# Side-chain swaps in a minibinder for a response regulatory domain

The target is a response regulatory domain-containing protein from Bacteria candidate phyla.

Target sequence: MRPGILIIEDDDDAREVLQMSLEAEGQSVRVAANGDDGIALAAASRPDVVFIDLGLPGLDGFEVARRLRALLGTSVRLIALTGHGRTEDREATAAAGFDGHLMKPIGADAIIALLAA

Starting binder sequence: SEESEEERLRRIAERAARYAERIRARKRRGGPPSKSVIEFLIYIAKALLDRNPALDSFFSKDIRRELRRILEAFRQ

A model of the two together, with the target as the first chain:
């Protein structure tokens, strides 16, 4: 059984290319362009893992993570998508309750490797 | 009733080909593509087309040439 994947990413190119890449690898992927849509989709689909861009406009990625944790509890993995090699981002993601992080730009291979671990 | 691997890969190749044409059109008008677009173009060349050469027919000759160029630029 393949895990349900949700990606919350406002960059249209990043979102589209990730979805295509993952679907080509046989993954079940849903995408959202903003935090509010992502939260609604997570409530409806109850994904196994959510990748959250920290640089979301409006409702930022940390607040999205807090709301998803409140909504889904410990049944979901929350993975932060972070900017270039920032130590500050790692500490902040841990404090917000993320279960891990991936550094952008994100390819399908990195996501698949993380899921296999 | 459920989509086969072949049907899925054809659907994705068609979508990727349309996307590649949009990116090519933007490149002619503006600056370089973003890192996420470059990573995807590398993915198309390596993971999709190397493993599924029959799918290259969804991509124009110009797109295929550009993908080869990108792949060579990122080779060791």
């Amino acid at each position: 059984m393949r895990p349900g994947i949700l990606i919350i990413e406002d960059d249209d190119d990043a979102r589209e290319v990730l979805q295509m890449s993952l679907e080509a690898e046989g993954q079940s992927v849903r995408v959202a362009a903003n935090g509010d849509d992502g939260i609604a989709l997570a409530a409806a689909s109850r994904p196994d893992v959510v990748f959250i861009d920290l640089g979301l406009p409006g409702l930022d990625g940390f607040e999205v993570a807090r709301r998803l944790r409140a909504l889904l509890g410990t049944s979901v993995r929350l993975i932060a998508l972070t900017g270039h090699g920032r130590t500050e981002d790692r500490e902040a993601t841990a404090a917000a309750g993320f279960d891990g992080h991936l550094m952008k730009p994100i390819g399908a291979d990195a996501i698949i490797a993380l899921l296999a671990a | 009733s459920e989509e086969s691997e072949e049907e899925r890969l054809r659907r994705i190749a068609e979508r990727a080909a349309r996307y590649a044409e949009r990116i090519r059109a933007r490149k002619r008008r503006g600056g370089p593509p973003s890192k996420s677009v470059i990573e995807f173009l590398i993915y198309i060349a390596k993971a999709l087309l190397d493993r599924n050469p029959a799918l290259d027919s969804f991509f124009s000759k110009d797109i295929r040439r550009e993908l080869r160029r990108i792949l060579e630029a990122f080779r060791q």

Binding was never measured; every structure and outcome here is a computed prediction.

## 1. Tyr43Val

If Tyr43Val goes ahead, the template (the best design so far) is predicted to remain the better binder. The binder's Tyr43 lies against target Ser21 and Ala24, hydrogen-bonding to the Ser21 backbone and to Glu25. Valine lacks both the reach and the hydroxyl, which may explain why the variant finds no reliable placement.

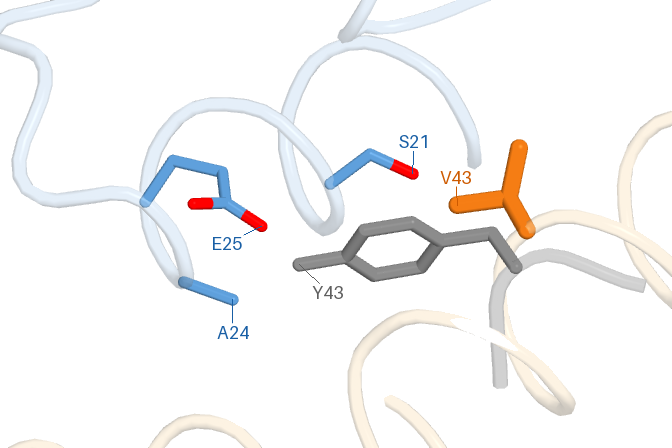
Tyr43Val laid onto the template's pose, with the old side chain gray, the new one orange, and target Ser21, Ala24 and Glu25 blue. Throughout, dashed lines are the polar contacts of just the one model drawn; a bond that most other predictions lack is treated as absent in the text.

## 2. Arg8Asn and Arg26Asp

Together, Arg8Asn and Arg26Asp reduce predicted engagement of the target. On the binder's first helix, Arg8 hydrogen-bonds to the backbone of target Glu23, and Arg26 forms a salt bridge with target Asp13. Asparagine may fall short, while aspartate would turn attraction into repulsion. Either could be responsible.

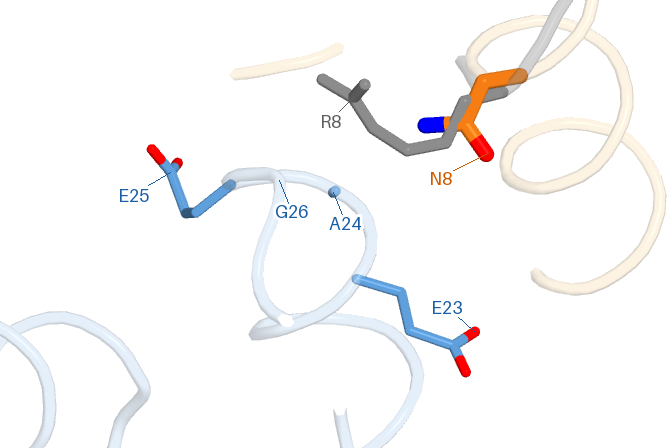
Arg8Asn beside target Glu23, Ala24, Glu25 and Gly26.

## 3. Tyr19Asn and Ser36Trp

The Tyr19Asn, Ser36Trp variant, modelled with the target, seems a much weaker binder. The template's Tyr19 covers target Asp13, Glu16, Val17 and Met20, hydrogen-bonding to Asp13, while Ser36 rests against target Ala14. Asparagine offers less nonpolar surface and tryptophan could crowd a close approach, but their effects cannot be separated.

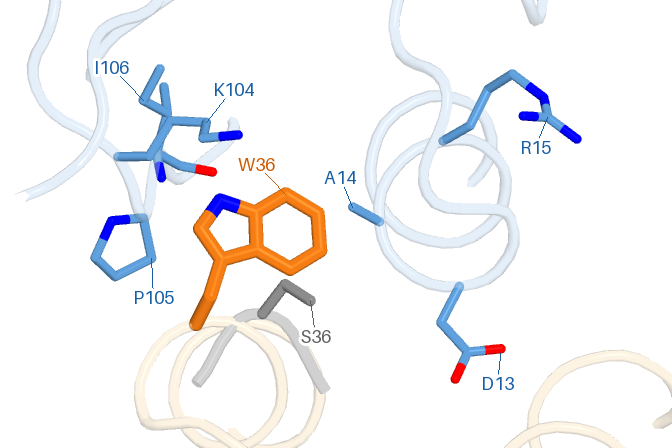
Ser36Trp near target Asp13, Ala14, Lys104 and Pro105.

## 4. Arg15Tyr

For Arg15Tyr, computed binding is greatly weakened. From the first helix, Arg15 forms salt bridges with target Glu16 and Glu23, hydrogen-bonds to Gln19 and leans on Met20. Tyrosine cannot supply a positive charge between the glutamates, so this lone swap suggests that arginine is an anchor.

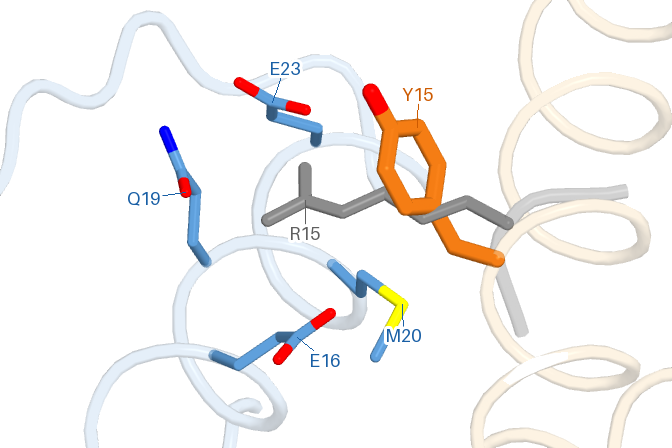
Arg15Tyr laid onto the template's pose, facing target Glu16, Gln19, Met20 and Glu23.

## 5. Arg8Gln, Leu9Ser, Ala16Asp and Val37Leu

Under Arg8Gln, Leu9Ser, Ala16Asp and Val37Leu, predicted binding is far worse. Besides Arg8, these swaps alter the binder's Leu9, which touches target Ala24; Ala16, which grazes target Met20; and Val37, which meets target Asp13. Less nonpolar cover and a charge beside methionine are plausible costs, though neither is isolated.

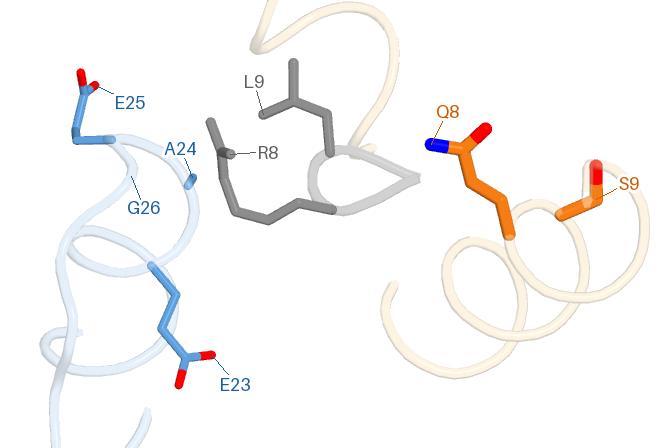
Arg8Gln and Leu9Ser laid onto the template's pose, near target Glu23, Ala24 and Gly26.

## 6. Lys35Arg

With Lys35Arg, the template is expected to be roughly matched as a binder. Both side chains extend from the second helix to rest on target Pro105. Exchanging one long, positive residue for another apparently changes little, and the template keeps lysine.

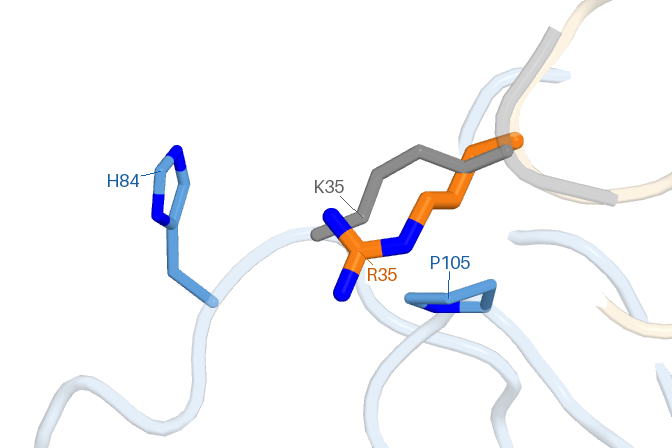
Lys35Arg beside target His84 and Pro105.

## 7. Ala16Ile, Ser36Tyr, Val37Lys and Ala47His

The predicted effect of Ala16Ile, Ser36Tyr, Val37Lys and Ala47His is reduced engagement. The original residues lie near target Met20, Ala14, Asp13 and Glu25, respectively. Every replacement is larger, so crowding may outweigh any attraction between the new lysine and Asp13. No dependable pose emerges to check this.

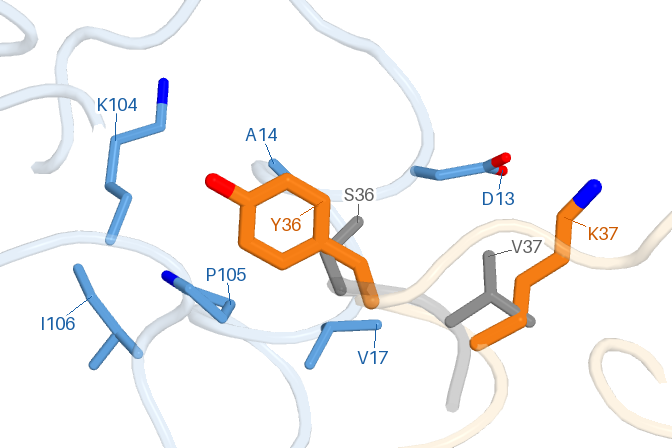
Ser36Tyr and Val37Lys near target Asp13, Ala14, Val17 and Pro105.

## 8. Leu9Tyr and Ser36Gly

Modelled in complex, the Leu9Tyr, Ser36Gly variant appears to bind more weakly. Tyrosine may fit against target Ala24 less comfortably than leucine. Glycine removes the side chain beside target Ala14 and could also loosen the binder's second helix.

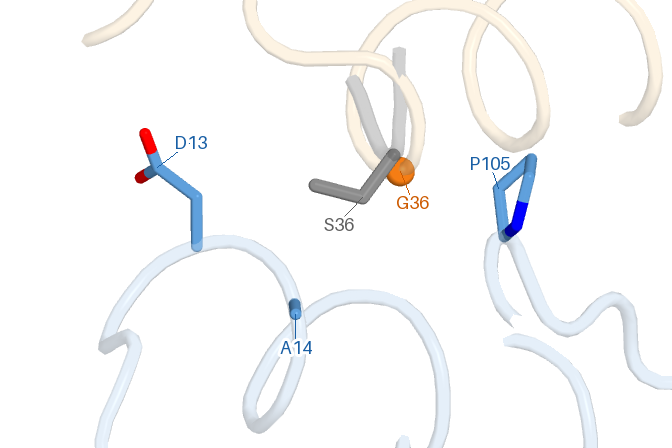
Ser36Gly near target Asp13, Ala14 and Pro105.

## 9. Arg11Thr, Ser34Glu, Lys35Arg and Phe40Ile

Combining Arg11Thr, Ser34Glu, Lys35Arg and Phe40Ile weakens computed binding. Threonine cannot keep Arg11's salt bridge to target Glu23, glutamate brings a negative charge into the loop near target Asp13, and isoleucine reshapes the contact with target Val17 and Met20. Lys35Arg was neutral alone, so suspicion falls on the others.

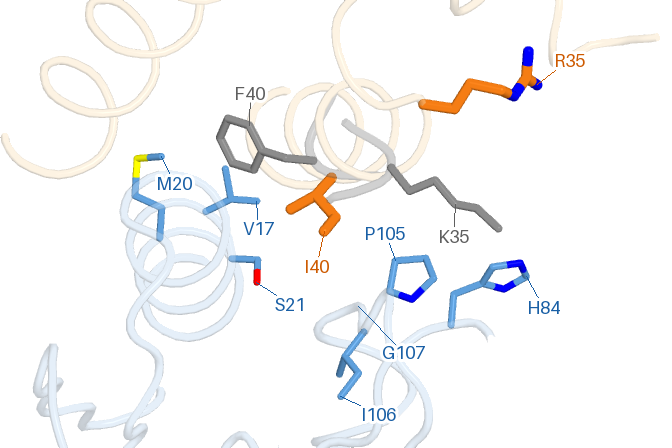
Phe40Ile and Lys35Arg with target Val17, Met20 and Pro105.

## 10. Ile12Tyr

Under Ile12Tyr, binding is predicted to be much worse. The binder's Ile12 nestles among Met20, Glu23 and Ala24 on a target helix. A long aromatic side chain with a polar tip probably cannot occupy the same space without pushing the helices apart.

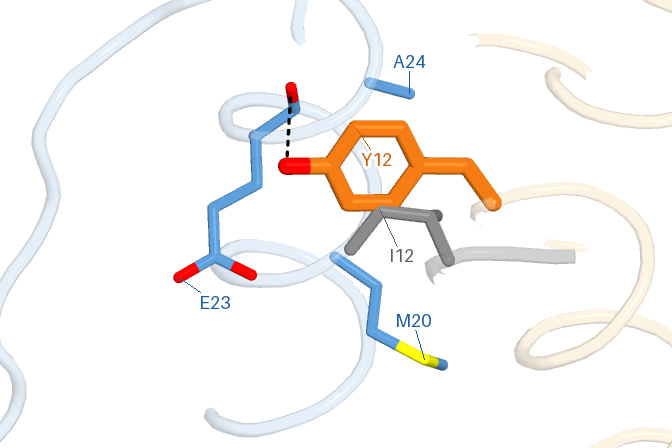
Ile12Tyr against target Met20, Glu23 and Ala24.

## 11. Arg8Thr and Ile23Tyr

If Arg8Thr and Ile23Tyr go ahead, the template is expected to bind better than the variant. Threonine is probably too short to reach the target's Glu23 backbone and Gly26 as arginine does. Tyrosine adds bulk where the binder's Ile23 only brushes target Asp13, and either swap could account for the decline.

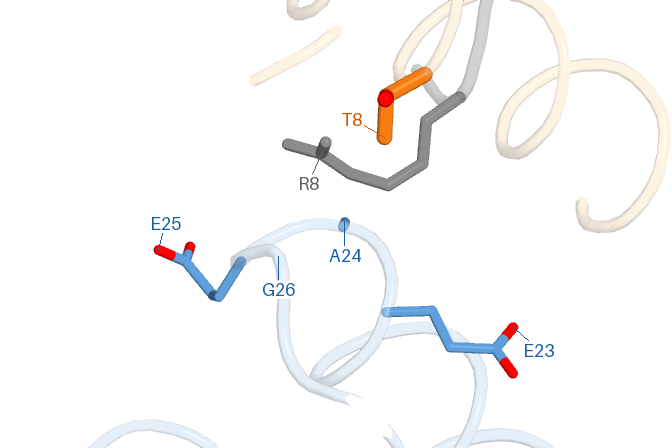
Arg8Thr near target Glu23, Ala24, Glu25 and Gly26.

## 12. Arg15Leu and Ala16Tyr

Arg15Leu with Ala16Tyr sharply reduces predicted engagement. Leucine might still touch target Met20, but it cannot pair with target Glu16 or Glu23. This agrees with variant 4, although the new ring at binder position 16 may also crowd Met20.

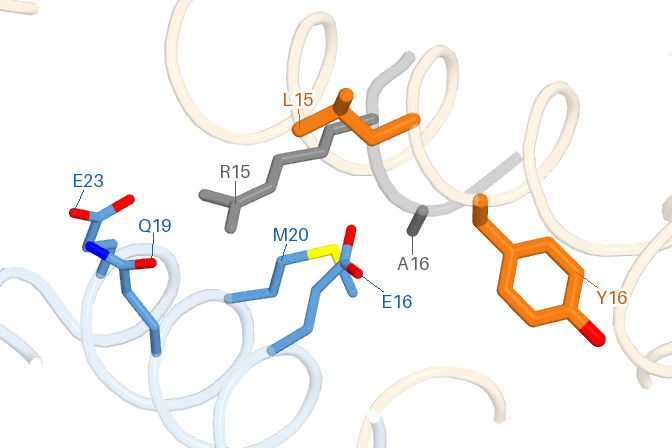
Arg15Leu and Ala16Tyr laid onto the template's pose, by target Glu16, Gln19, Met20 and Glu23.

## 13. Arg15Ser and Tyr19Ile

The Arg15Ser, Tyr19Ile variant is modelled as a far weaker binder. Serine gives up the salt bridges to the target's glutamates, and isoleucine cannot hydrogen-bond to target Asp13. Losing Arg15 could suffice, so the result says little about position 19.

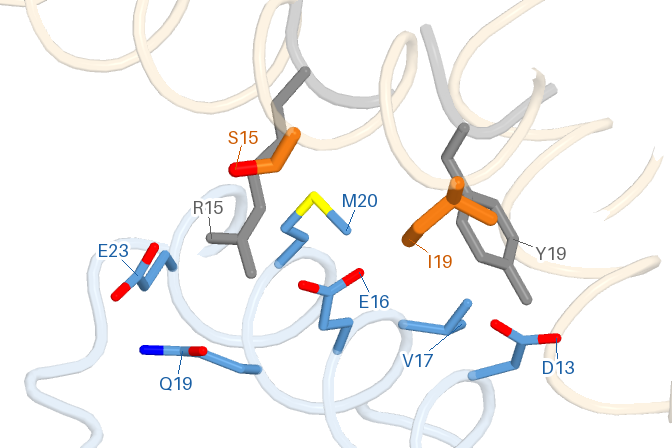
Tyr19Ile and Arg15Ser facing target Asp13, Glu16, Met20 and Glu23.

## 14. Glu39Ala and Ile44Leu

For Glu39Ala with Ile44Leu, computed binding is improved. Both lie on the binder's second helix. Alanine gives up glutamate's contact with target Pro105, and neither residue at position 44 touches the target consistently, so contacts do not explain the gain. Shedding negative charge near a largely acidic surface may help, as may leucine's preference for helices. Both swaps enter the template.

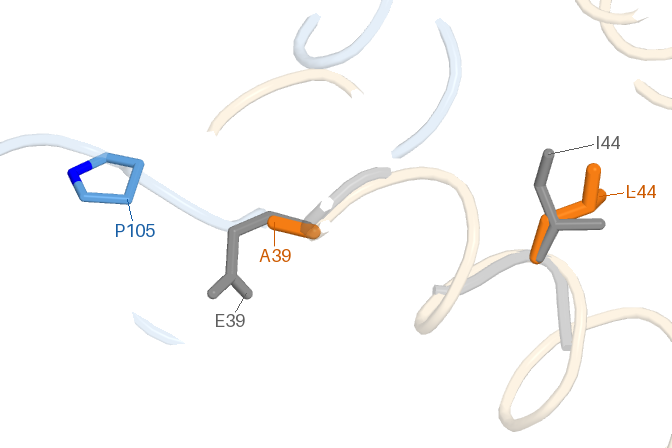
Glu39Ala and Ile44Leu, shown with target Pro105.

## 15. Arg8His, Tyr19Leu, Ile23Leu and Glu72Asp

Under Arg8His, Tyr19Leu, Ile23Leu and Glu72Asp, predicted binding is far worse. Histidine may miss the backbone of target Glu23, and Leu19 cannot keep tyrosine's hydrogen bond to target Asp13. Binder position 23 only skims the target, and position 72 has no lasting contact. Without a trustworthy pose, no single swap can be blamed.

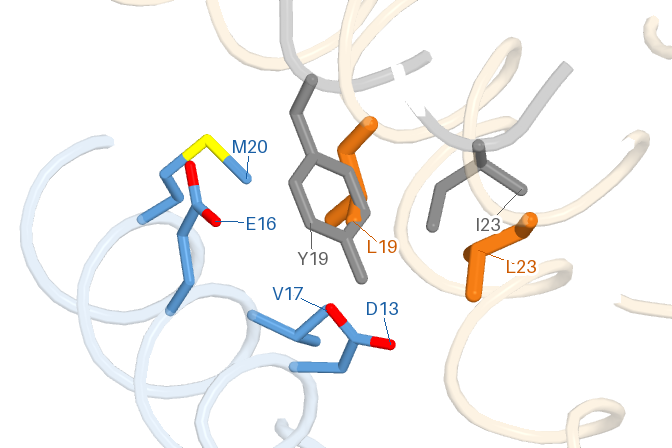
Tyr19Leu and Ile23Leu near target Asp13, Glu16, Val17 and Met20.

## 16. Tyr19Arg, Arg29Ala, Ser36Asn and Phe40Ala

With Tyr19Arg, Arg29Ala, Ser36Asn and Phe40Ala, the template is predicted to be outperformed. Arg19 forms salt bridges with target Asp13 and Glu16, while Asn36 meets target Lys104 where serine met Ala14. Ala40 gives up phenylalanine's packing on target Val17 and Met20, and position 29 has no steady contact before or after.

Elsewhere, binder Ala16, Val37 and Ala39 settle against target Met20, Ala14 and Pro105, respectively. Binder Arg8 leaves target Gly26, and hydrogen bonds from binder Arg15 to target Gln19 and from binder Tyr43 to target Ser21 disappear. Removing two aromatic rings may let the helices reseat, but the credit belongs to the set. All four swaps are carried forward.

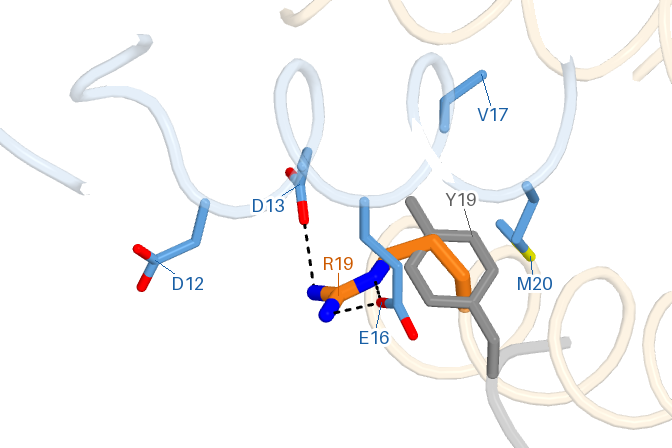
Tyr19Arg beside target Asp13, Glu16, Val17 and Met20.

## 17. Arg15Gln, Arg26His, Ala39Val and Leu44His

The predicted effect of Arg15Gln, Arg26His, Ala39Val and Leu44His is greatly reduced engagement. The first two remove arginines that pair with target Glu16, Glu23 and Asp13. Valine adds bulk against target Pro105, and histidine puts a polar ring where Leu44 now touches target Met20. Charge and packing may both suffer.

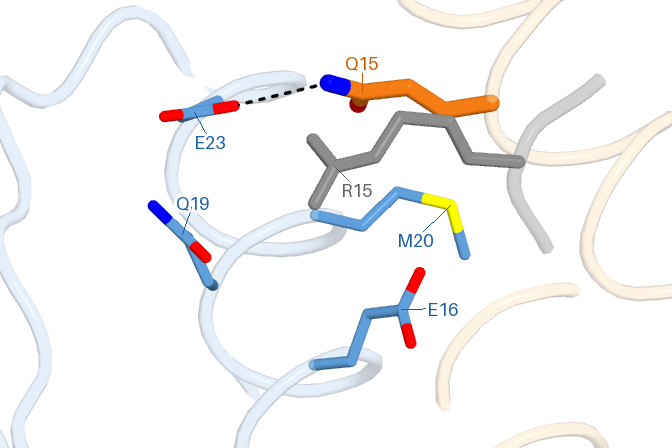
Arg15Gln facing target Glu16, Gln19, Met20 and Glu23.

## 18. Leu9Glu, Arg15Ile, Ala40Glu and Arg51Tyr

Modelled with the target, the Leu9Glu, Arg15Ile, Ala40Glu, Arg51Tyr variant seems a much weaker binder. It places carboxylates near the target's nonpolar Ala24 and Val17. It also removes Arg15 and Arg51, the latter of which bonds to target Glu25 and the Ala24 backbone. Together, these swaps probably spoil the charge complementarity.

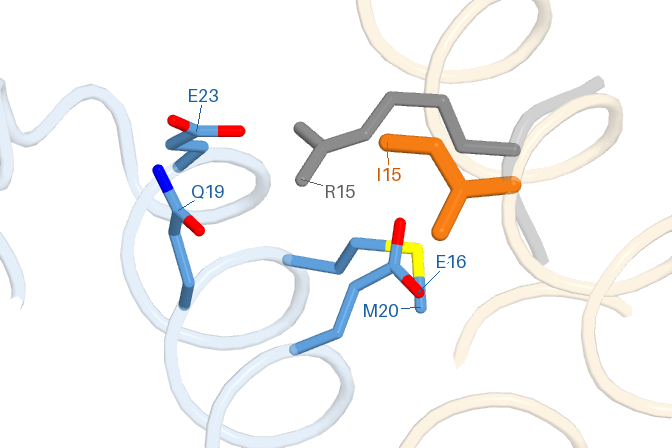
Arg15Ile laid onto the template's pose, by target Glu16, Gln19, Met20 and Glu23.

## 19. Arg19Leu

For Arg19Leu, computed binding is improved, and the swap is kept. Leucine gives up the salt bridges to target Asp13 and Glu16 but still touches Asp13, while binder Ala40 now packs against target Val17. Closer seating may repay the lost charge, especially as binder Arg15, Arg22 and Arg26 still pair with those acids. Leu19 also appeared in variant 15, where different companion swaps and the presence of Phe40 may explain the opposite result.

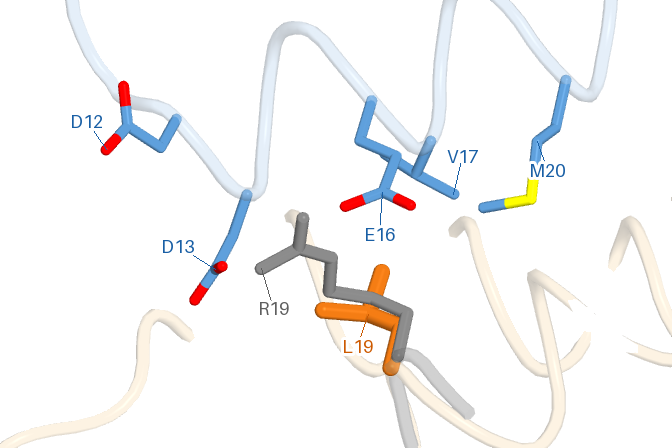
Arg19Leu beside target Asp13, Glu16, Val17 and Met20.

## What the target wants from a binder

Variant 19 is the best design overall, with a confidently modelled interface and far better predicted binding than the start. It carries Tyr19Leu, Arg29Ala, Ser36Asn, Glu39Ala, Phe40Ala and Ile44Leu.

Final binder sequence: SEESEEERLRRIAERAARLAERIRARKRAGGPPSKNVIAALIYLAKALLDRNPALDSFFSKDIRRELRRILEAFRQ

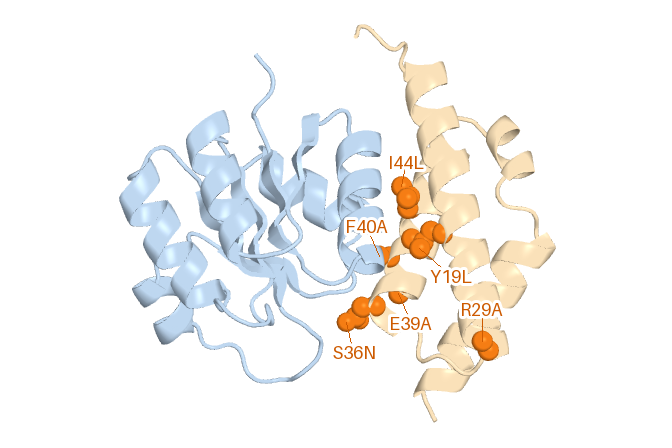
The final complex, with the target pale blue, the binder pale orange and side chains that differ from the start as orange spheres.

The predictions favor arginines facing the target's acidic residues. The evidence is strongest for binder Arg15, which spans target Glu16 and Glu23; every variant replacing it fares far worse. Binder Arg11, Arg22, Arg26 and Arg51 pair with target Glu23, Glu16, Asp13 and Glu25, respectively, and Arg8 bonds to the Glu23 backbone, though none is tested alone.

For packing, the predictions favor aliphatic side chains of modest size. Binder Leu9 meets target Ala24; Ile12, Ala16 and Leu44 surround target Met20; and Ala40 and Leu41 cover target Val17. Binder Leu19 and Val37 rest on target Asp13, and in this setting leucine is preferred to arginine at position 19. Along the target's loop, binder Asn36 meets Lys104, Ala39 meets Pro105, and Tyr43 now lies against Pro105 and Gly107.

The clearest things to avoid, according to single swaps, are tyrosine at binder positions 12 or 15 and shortening Tyr43 to valine. Combined swaps also argue, less firmly, against new acidic residues at the interface and against bulky side chains at positions 16 and 36.